Student: The site on this 3-hydroxylacyl-ACP dehydratase from Thiodictyon mixes an exposed strand edge, greasy side chains and charges of both signs. How does a minibinder satisfy all three?

The target is MSDSNDLCALLPHAAPMCLLDTLVSWDPESLVCTAVSHGDPHHPLRRNGRLAAVHAIEYACQATALHAALAARAAPDTAQRSLLAAVKEITLSQDYLDQIEAPLRISVWRELALGPSAIYRFLVEGGGLPVAGGRLTVVGGLGGCDQN

The starting binder, 93 residues long, is SDIETIPFTVPVVLDGRVITVFITIVVDDDDDDDDDDNYTATVSTDDGDRPVEVEPALYGGDDDELSFRVLIFLYDDDGDLVVFIQNLRYRRQ

Folding the sequences together gives this model.
């Protein structure tokens, strides 16, 4: 059980904007996945035919949500985590994701779990070269899948 | 065509202070016949001349409700980019 379509099923409320493709590995503290959606001309974050590299943070956010979903399955009864995030310490080493021909590789590491919140560090790479990095704070515990 | 104007108020914490972000999403569902709804957004804050931008994306929706995933781009007092990611929900009339 690990075809690429299972990732989007684990990310509630990500469709139609599920950006991830393949889970490479994970453990309780980290996750690595890949994506190819940056090459899609219909990508929902493209503007004027370009996908700005700052949108790599959405890839990182979805990877942290995937990690949280997998960790919750390993520890049942975990409330669904919030999709609210603040991203700081952002580094960008590319201008545009759509110009990267290799798959994106997204790595996230959980540095702190604090009640309903967590802090992750992330790195996004393409073709072995850095694209984006940063620190992502996720706020959970809000019954986060409630759609008013 | 029908045009909907949807206001949201989003508090965020930046530089140790709460800043209120005002987001207005405009939905126009007849821009090219047979296409999905077209979404544009405007944004401001309650913090003076602070630059802010927003990028909405449809997260989910049907005839009754729209869910947006928005990225809010702000710069802190040091000039560093901080991005807030929020899910917003609107029940259609």
């Amino acid at each position: 059980m690990s075809d690429s379509n299972d990732l989007c099923a684990l990310l509630p409320h990500a469709a139609p904007m599920c950006l991830l493709d393949t889970l490479v590995s994970w453990d309780p503290e980290s996750l690595v996945c890949t994506a190819v959606s940056h090459g899609d001309p219909h990508h929902p974050l493209r503007r004027n035919g370009r996908l700005a590299a700052v949108h790599a943070i959405e890839y990182a956010c979805q990877a942290t949500a995937l990690h949280a979903a997998l960790a919750a399955r390993a520890a049942p009864d975990t409330a669904q985590r919030s999709l609210l995030a603040a991203v700081k310490e952002i580094t960008l080493s590319q201008d545009y994701l759509d110009q990267i021909e290799a798959p994106l590789r997204i790595s996230v590491w959980r540095e702190l779990a604090l009640g309903p919140s967590a802090i992750y560090r992330f790195l996004v790479e393409g073709g072995g070269l850095p694209v984006a990095g940063g620190r992502l704070t996720v706020v959970g515990g809000l019954g986060g899948c409630d759609q008013n | 065509s029908d045009i909907e104007t949807i206001p949201f108020t989003v508090p965020v914490v930046l530089d140790g202070r709460v800043i209120t972000v005002f987001i207005t999403i405009v939905v126009d569902d007849d821009d090219d016949d047979d296409d999905d709804d077209n979404y544009t957004a405007t944004v401001s804050t309650d913090d003076g001349d602070r630059p802010v931008e927003v990028e909405p994306a449809l997260y989910g929706g049907d005839d009754d409700e729209l869910s947006f995933r928005v990225l809010i781009f702000l710069y802190d007092d040091d000039g560093d980019l901080v991005v807030f990611i929020q899910n917003l929900r609107y029940r259609r009339q």

Tutor: The binder pairs backbones with the target: its V83 and I85 hydrogen-bond to target V87 and A85. Binder E55 and R69 form salt bridges with target R47 and E58. All structures and binding effects here come from prediction, not experiment. Each round makes swaps in the parent, the best binder so far.

Student: The first round combines L81M and Q86S. The leucine rests on target I90, and the glutamine grazes target L84.

Tutor: This scores level with the parent, which stays. Methionine only brushes target V87, K88 and I90, and serine brushes target L83 and L84. The pair seems tolerated.

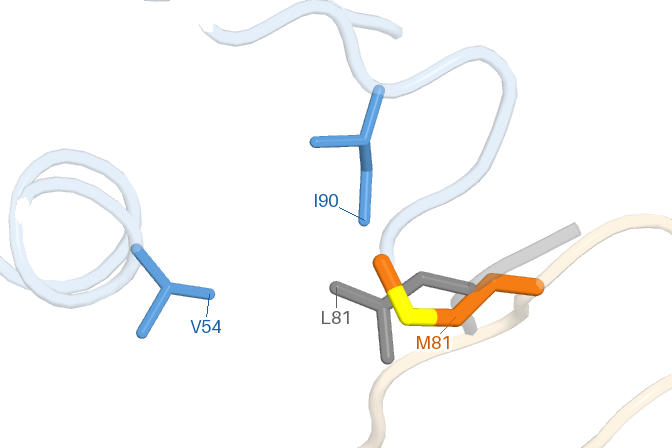
L81M near target V54 and I90, with the old side chain gray, the new one orange and target residues blue. The close-ups each come from a single predicted structure, whose polar contacts are dashed; the discussion ignores those that don't recur across predictions.

Student: What about G61E, at a loop glycine with no steady target contact?

Tutor: No real change is expected, and the parent stands. The pose shifts, but the glutamate finds no lasting partner either.

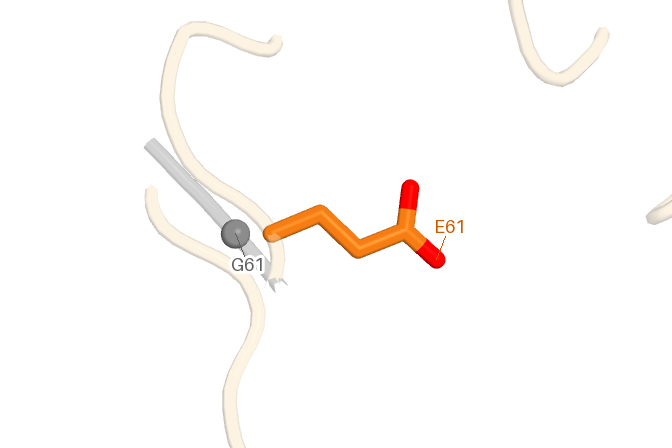
G61E, with the old binder laid onto the new pose and no target residue close enough to draw.

Student: Next are F22Y and A57V. The phenylalanine has no steady target contact, while the alanine just reaches target M17 and L45.

Tutor: Together they score above the parent, and both carry forward. Valine now packs against M17 and L45, while tyrosine stays off the interface. Filling that greasy patch is the likelier cause, though neither swap is tested alone.

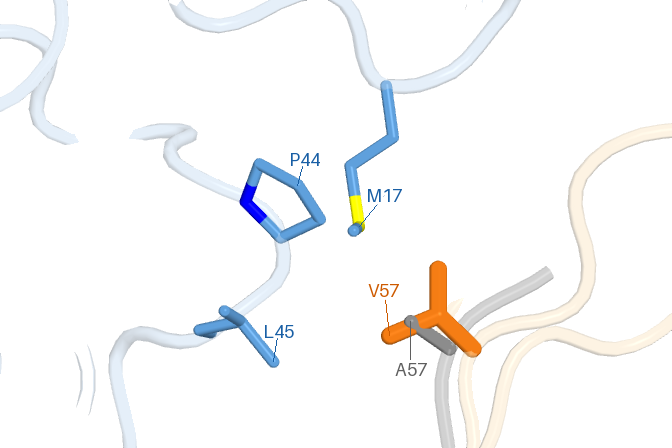
A57V beside target M17, P44 and L45.

Student: And G60F with L71A? The glycine skims target P16, and the leucine skims target H55 and E58.

Tutor: That is expected to hurt badly, so both are dropped. The pose shifts and binder Y39 meets target R47, but the phenylalanine finds no steady contact and the alanine only grazes target V54. Either added bulk at one position or lost bulk at the other could be responsible.

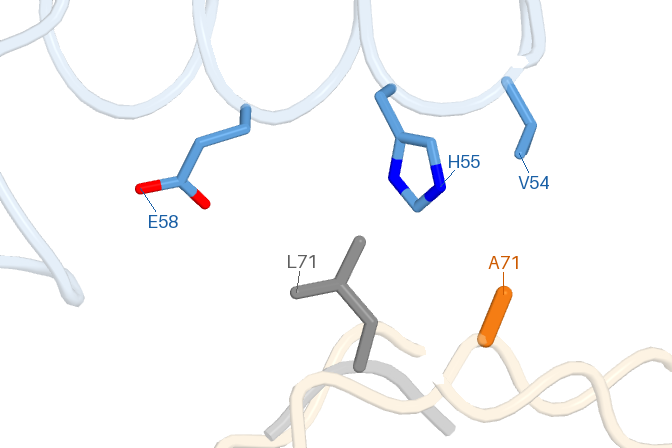
L71A with target V54, H55 and E58.

Student: Suppose that leucine, lightly touching target H55 and E58, changes alone, as L71F.

Tutor: It scores above the parent and takes its place. The ring packs against target M17, L45 and E58, and binder E55 gains a hydrogen bond to target H55. A broader side chain probably fills space that leucine leaves open, on the patch binder V57 also covers.

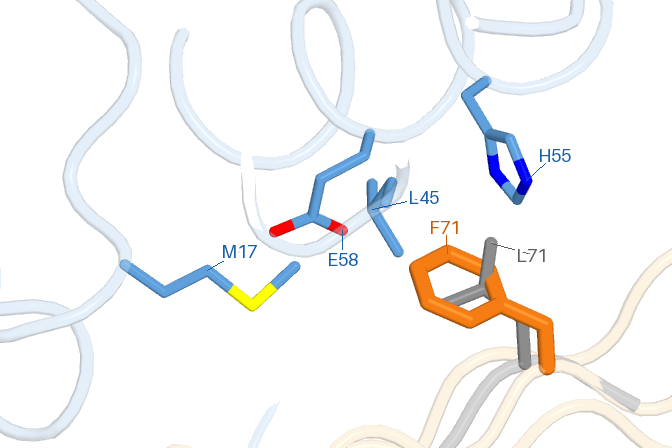
L71F among target M17, L45, H55 and E58.

Student: Now F71A, I85M and Q86V. The ring has those three contacts, the isoleucine lies against target I57 and C61, and the glutamine against target L84.

Tutor: The trio scores below the parent and is discarded. Methionine and valine keep their predecessors' contacts, with methionine adding target E58, but alanine touches nothing steadily. Losing the ring is my main suspect, although this round cannot isolate it.

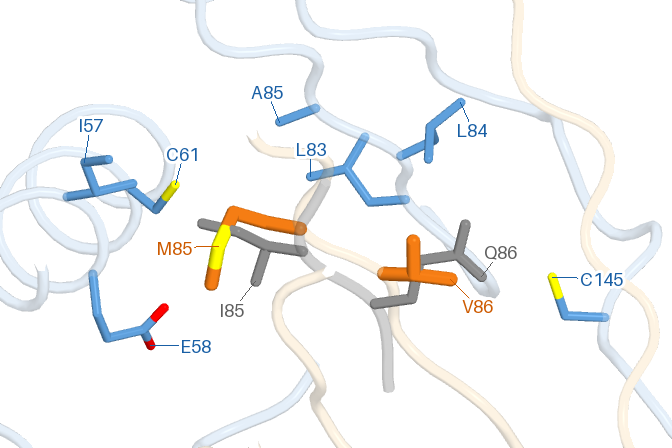
I85M and Q86V with target I57, E58, C61, L84 and their neighbors.

Student: What does R69Q do? The arginine packs on target M17 and E58, and forms the salt bridge with E58.

Tutor: It is expected to hurt a great deal, so arginine stays. Glutamine barely reaches either residue, and binder I85 loses its packing on target C61. Being shorter and neutral, glutamine gives up both reach and charge, and either might matter.

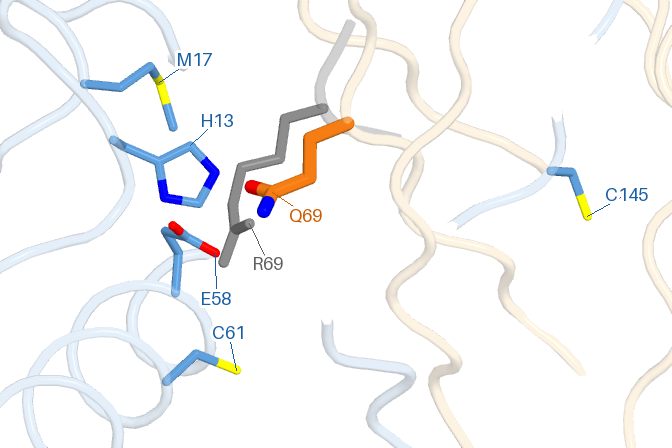
R69Q near target H13, M17, E58 and C61.

Student: Take Y59L, F84M and N87A. The tyrosine covers target H13, P16 and M17, the phenylalanine sits on target A86, and the asparagine grazes target H13 and C145.

Tutor: This scores far below the parent, and none is kept. Leucine holds P16 and M17 but loses H13. Methionine packs on target L84 and A86, and the alanine makes a backbone hydrogen bond to target L83. Removing two aromatic rings may be costly, but the contacts do not readily explain so large a fall.

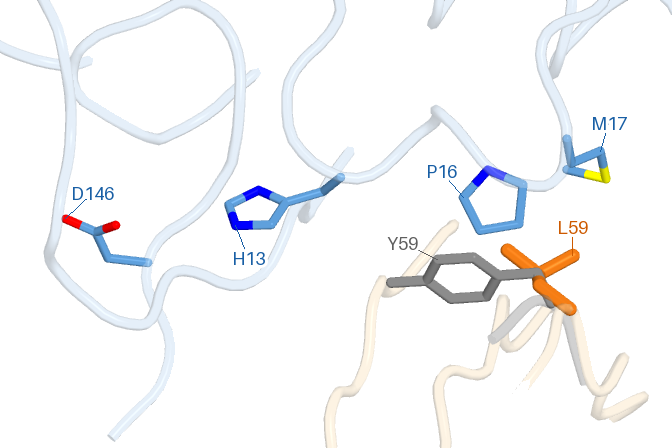
Y59L beside target H13, P16, M17 and D146.

Student: How about E55K with F73L? The glutamate bridges to target R47 and hydrogen-bonds to target H55, while the phenylalanine rests on target V54.

Tutor: They are expected to hurt, and the parent remains. The pose shifts, lysine settles against V54, and leucine has no steady contact. A positive charge replacing the partner of R47 is plausibly unfavorable, though the missing ring may contribute.

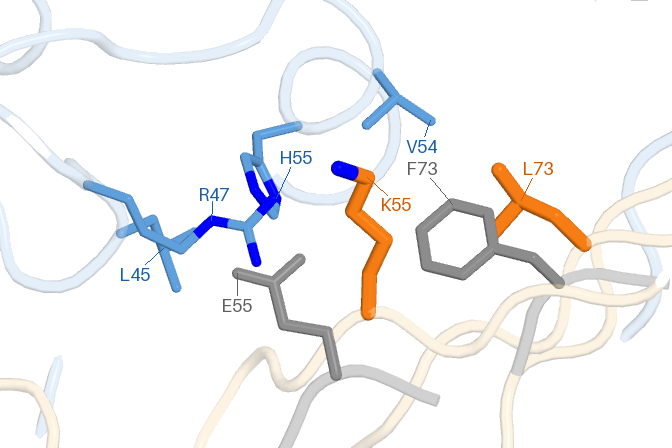
E55K and F73L with target L45, R47, V54 and H55.

Student: Then R69Y, again replacing the arginine that lies on target M17 and pairs with target E58?

Tutor: It scores far below the parent and is set aside. Yet tyrosine packs on target H13, M17 and E58, and even hydrogen-bonds to E58. Since glutamine also does poorly, I infer that the positive charge supplies something that packing and a neutral hydrogen bond cannot.

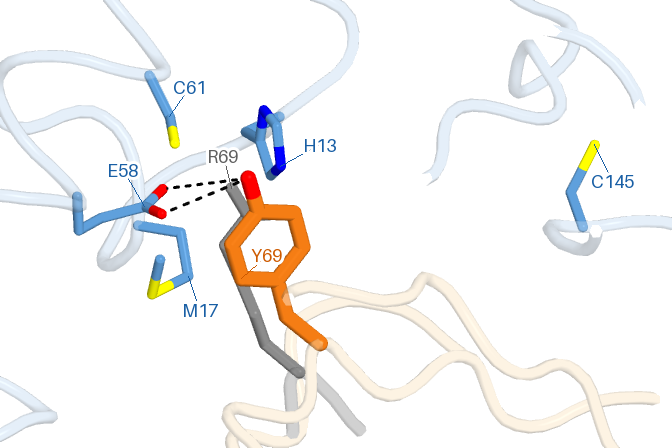
R69Y with target H13, M17, E58 and C61.

Student: What of V57L, where valine packs against target M17 and L45?

Tutor: It scores about even, so valine stays. Leucine keeps both contacts and adds target P44. The patch apparently accepts either side chain without rewarding the extra carbon.

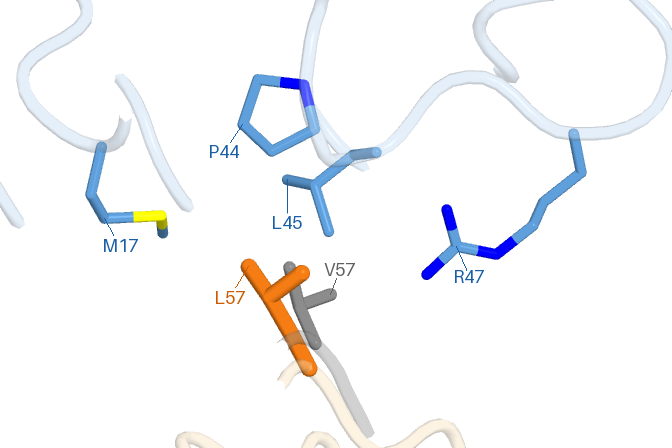
V57L near target M17, P44, L45 and R47.

Student: Consider R69Y, V83A and L88A together. The arginine pairs with target E58, the valine packs on target I57 and I90 within the strand pairing, and the leucine has no steady contact.

Tutor: They score far below the parent and are not retained. No reliable pose emerges, so I cannot describe new contacts. R69Y is already costly alone, which leaves the effect of the alanines unknown.

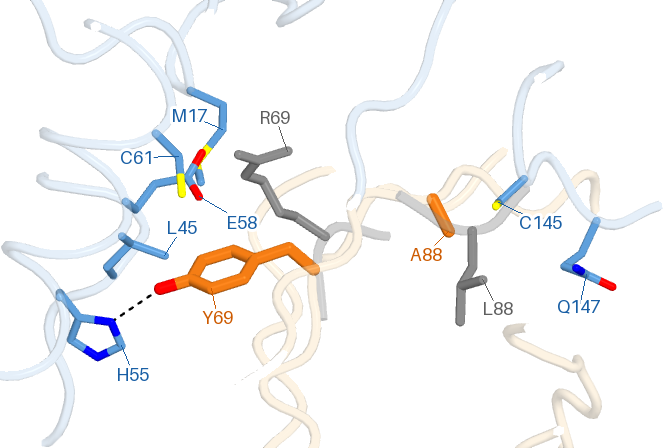
R69Y and L88A with target residues including M17, E58, C61 and Q147.

Student: And R69Q with R89F? The first arginine bridges to target E58, and the second just touches target Q147.

Tutor: The pair is expected to hurt severely, leaving the parent in place. Glutamine hydrogen-bonds to target H13, while phenylalanine only skims target R81 and Q147. Neither seems to compensate for the lost salt bridge.

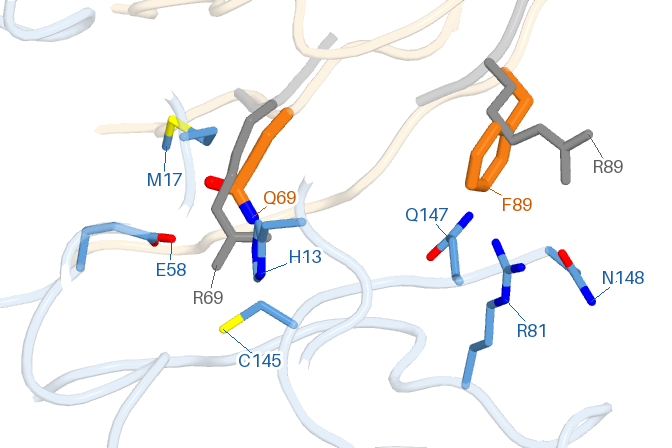
R69Q and R89F with target residues including H13, E58, R81 and Q147.

Student: Next, R69A and I85V, changing the arginine on target M17 and E58 and the isoleucine on target I57 and C61.

Tutor: This lands far below the parent in score, and both are dropped. Alanine barely meets M17. Valine keeps C61 and the backbone bond to target A85, but loses I57. The missing charge could account for the fall, so valine's share is uncertain.

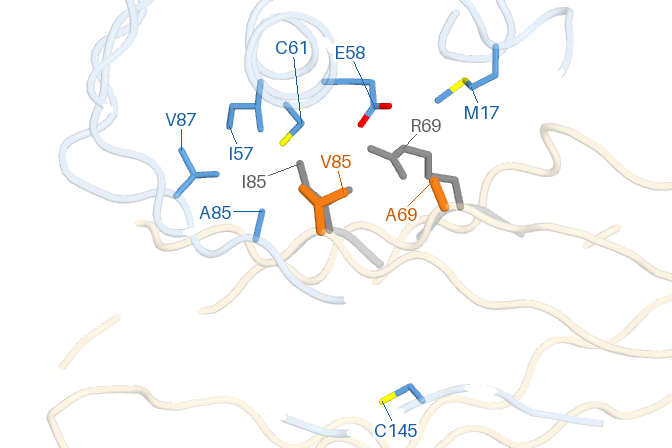
I85V and R69A with target residues including M17, I57, E58 and C61.

Student: What happens with L81N, at the leucine resting on target I90?

Tutor: It is expected to hurt greatly, and leucine stays. Asparagine brushes target V87, K88 and I90, while binder E55 loses its hydrogen bond to target H55. Methionine makes the same light contacts and is tolerated alongside Q86S, so those contacts cannot explain the difference. The position probably needs a nonpolar side chain.

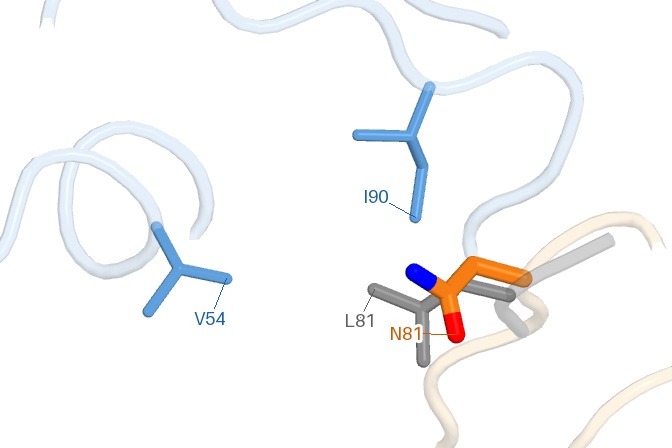
L81N near target V54 and I90.

Student: How do D36V, P56A and Q86A fare? The loop aspartate has no steady contact, the proline grazes target R47, and the glutamine packs on target L84.

Tutor: They score above the parent, and all carry forward. Valine stays clear of the target, binder A56 grazes R47, and binder A86 only brushes target L83 and L84. Elsewhere, binder V57 gains target P44 and binder Y90 gains target N148, while binder R69 loses packing on target E58 but keeps the salt bridge. The binder may settle differently, but no single swap can take the credit.

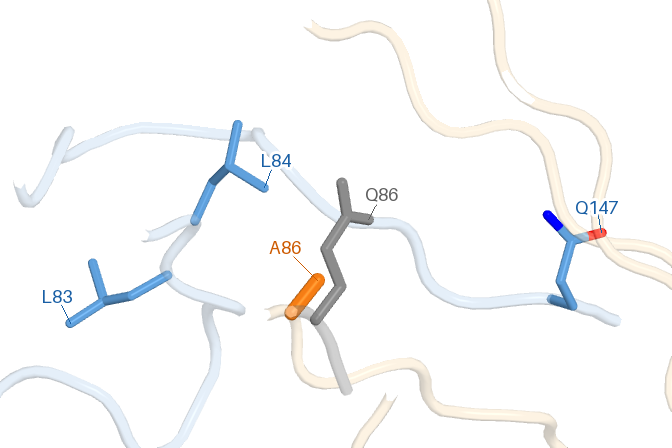
Q86A beside target L83, L84 and Q147.

Student: Which design is best overall?

Tutor: That one, carrying F22Y, D36V, P56A, A57V, L71F and Q86A. It scores far above the start, with a confidently predicted interface.

Its sequence is SDIETIPFTVPVVLDGRVITVYITIVVDDDDDDDDVDNYTATVSTDDGDRPVEVEAVLYGGDDDELSFRVFIFLYDDDGDLVVFIANLRYRRQ

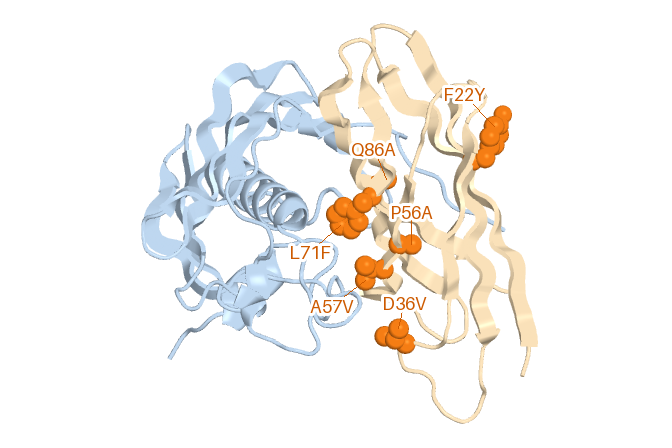
The final complex, with the target pale blue, the binder pale orange and side chains that differ from the start as orange spheres.

Student: So what does this target want from a binder?

Tutor: The predictions favor arginine at binder position 69, opposite target E58, phenylalanine at 71, and valine or leucine at 57, over target M17 and L45. They also favor a nonpolar residue at 81, beside target I90. Binder V83 and I85 anchor the strand pairing, while position 86 can be small.

With less certainty, since these change only in combinations, they favor keeping binder E55 facing target R47 and rings at binder positions 59, 73 and 84. Above all, they argue against a neutral residue at 69 or asparagine at 81.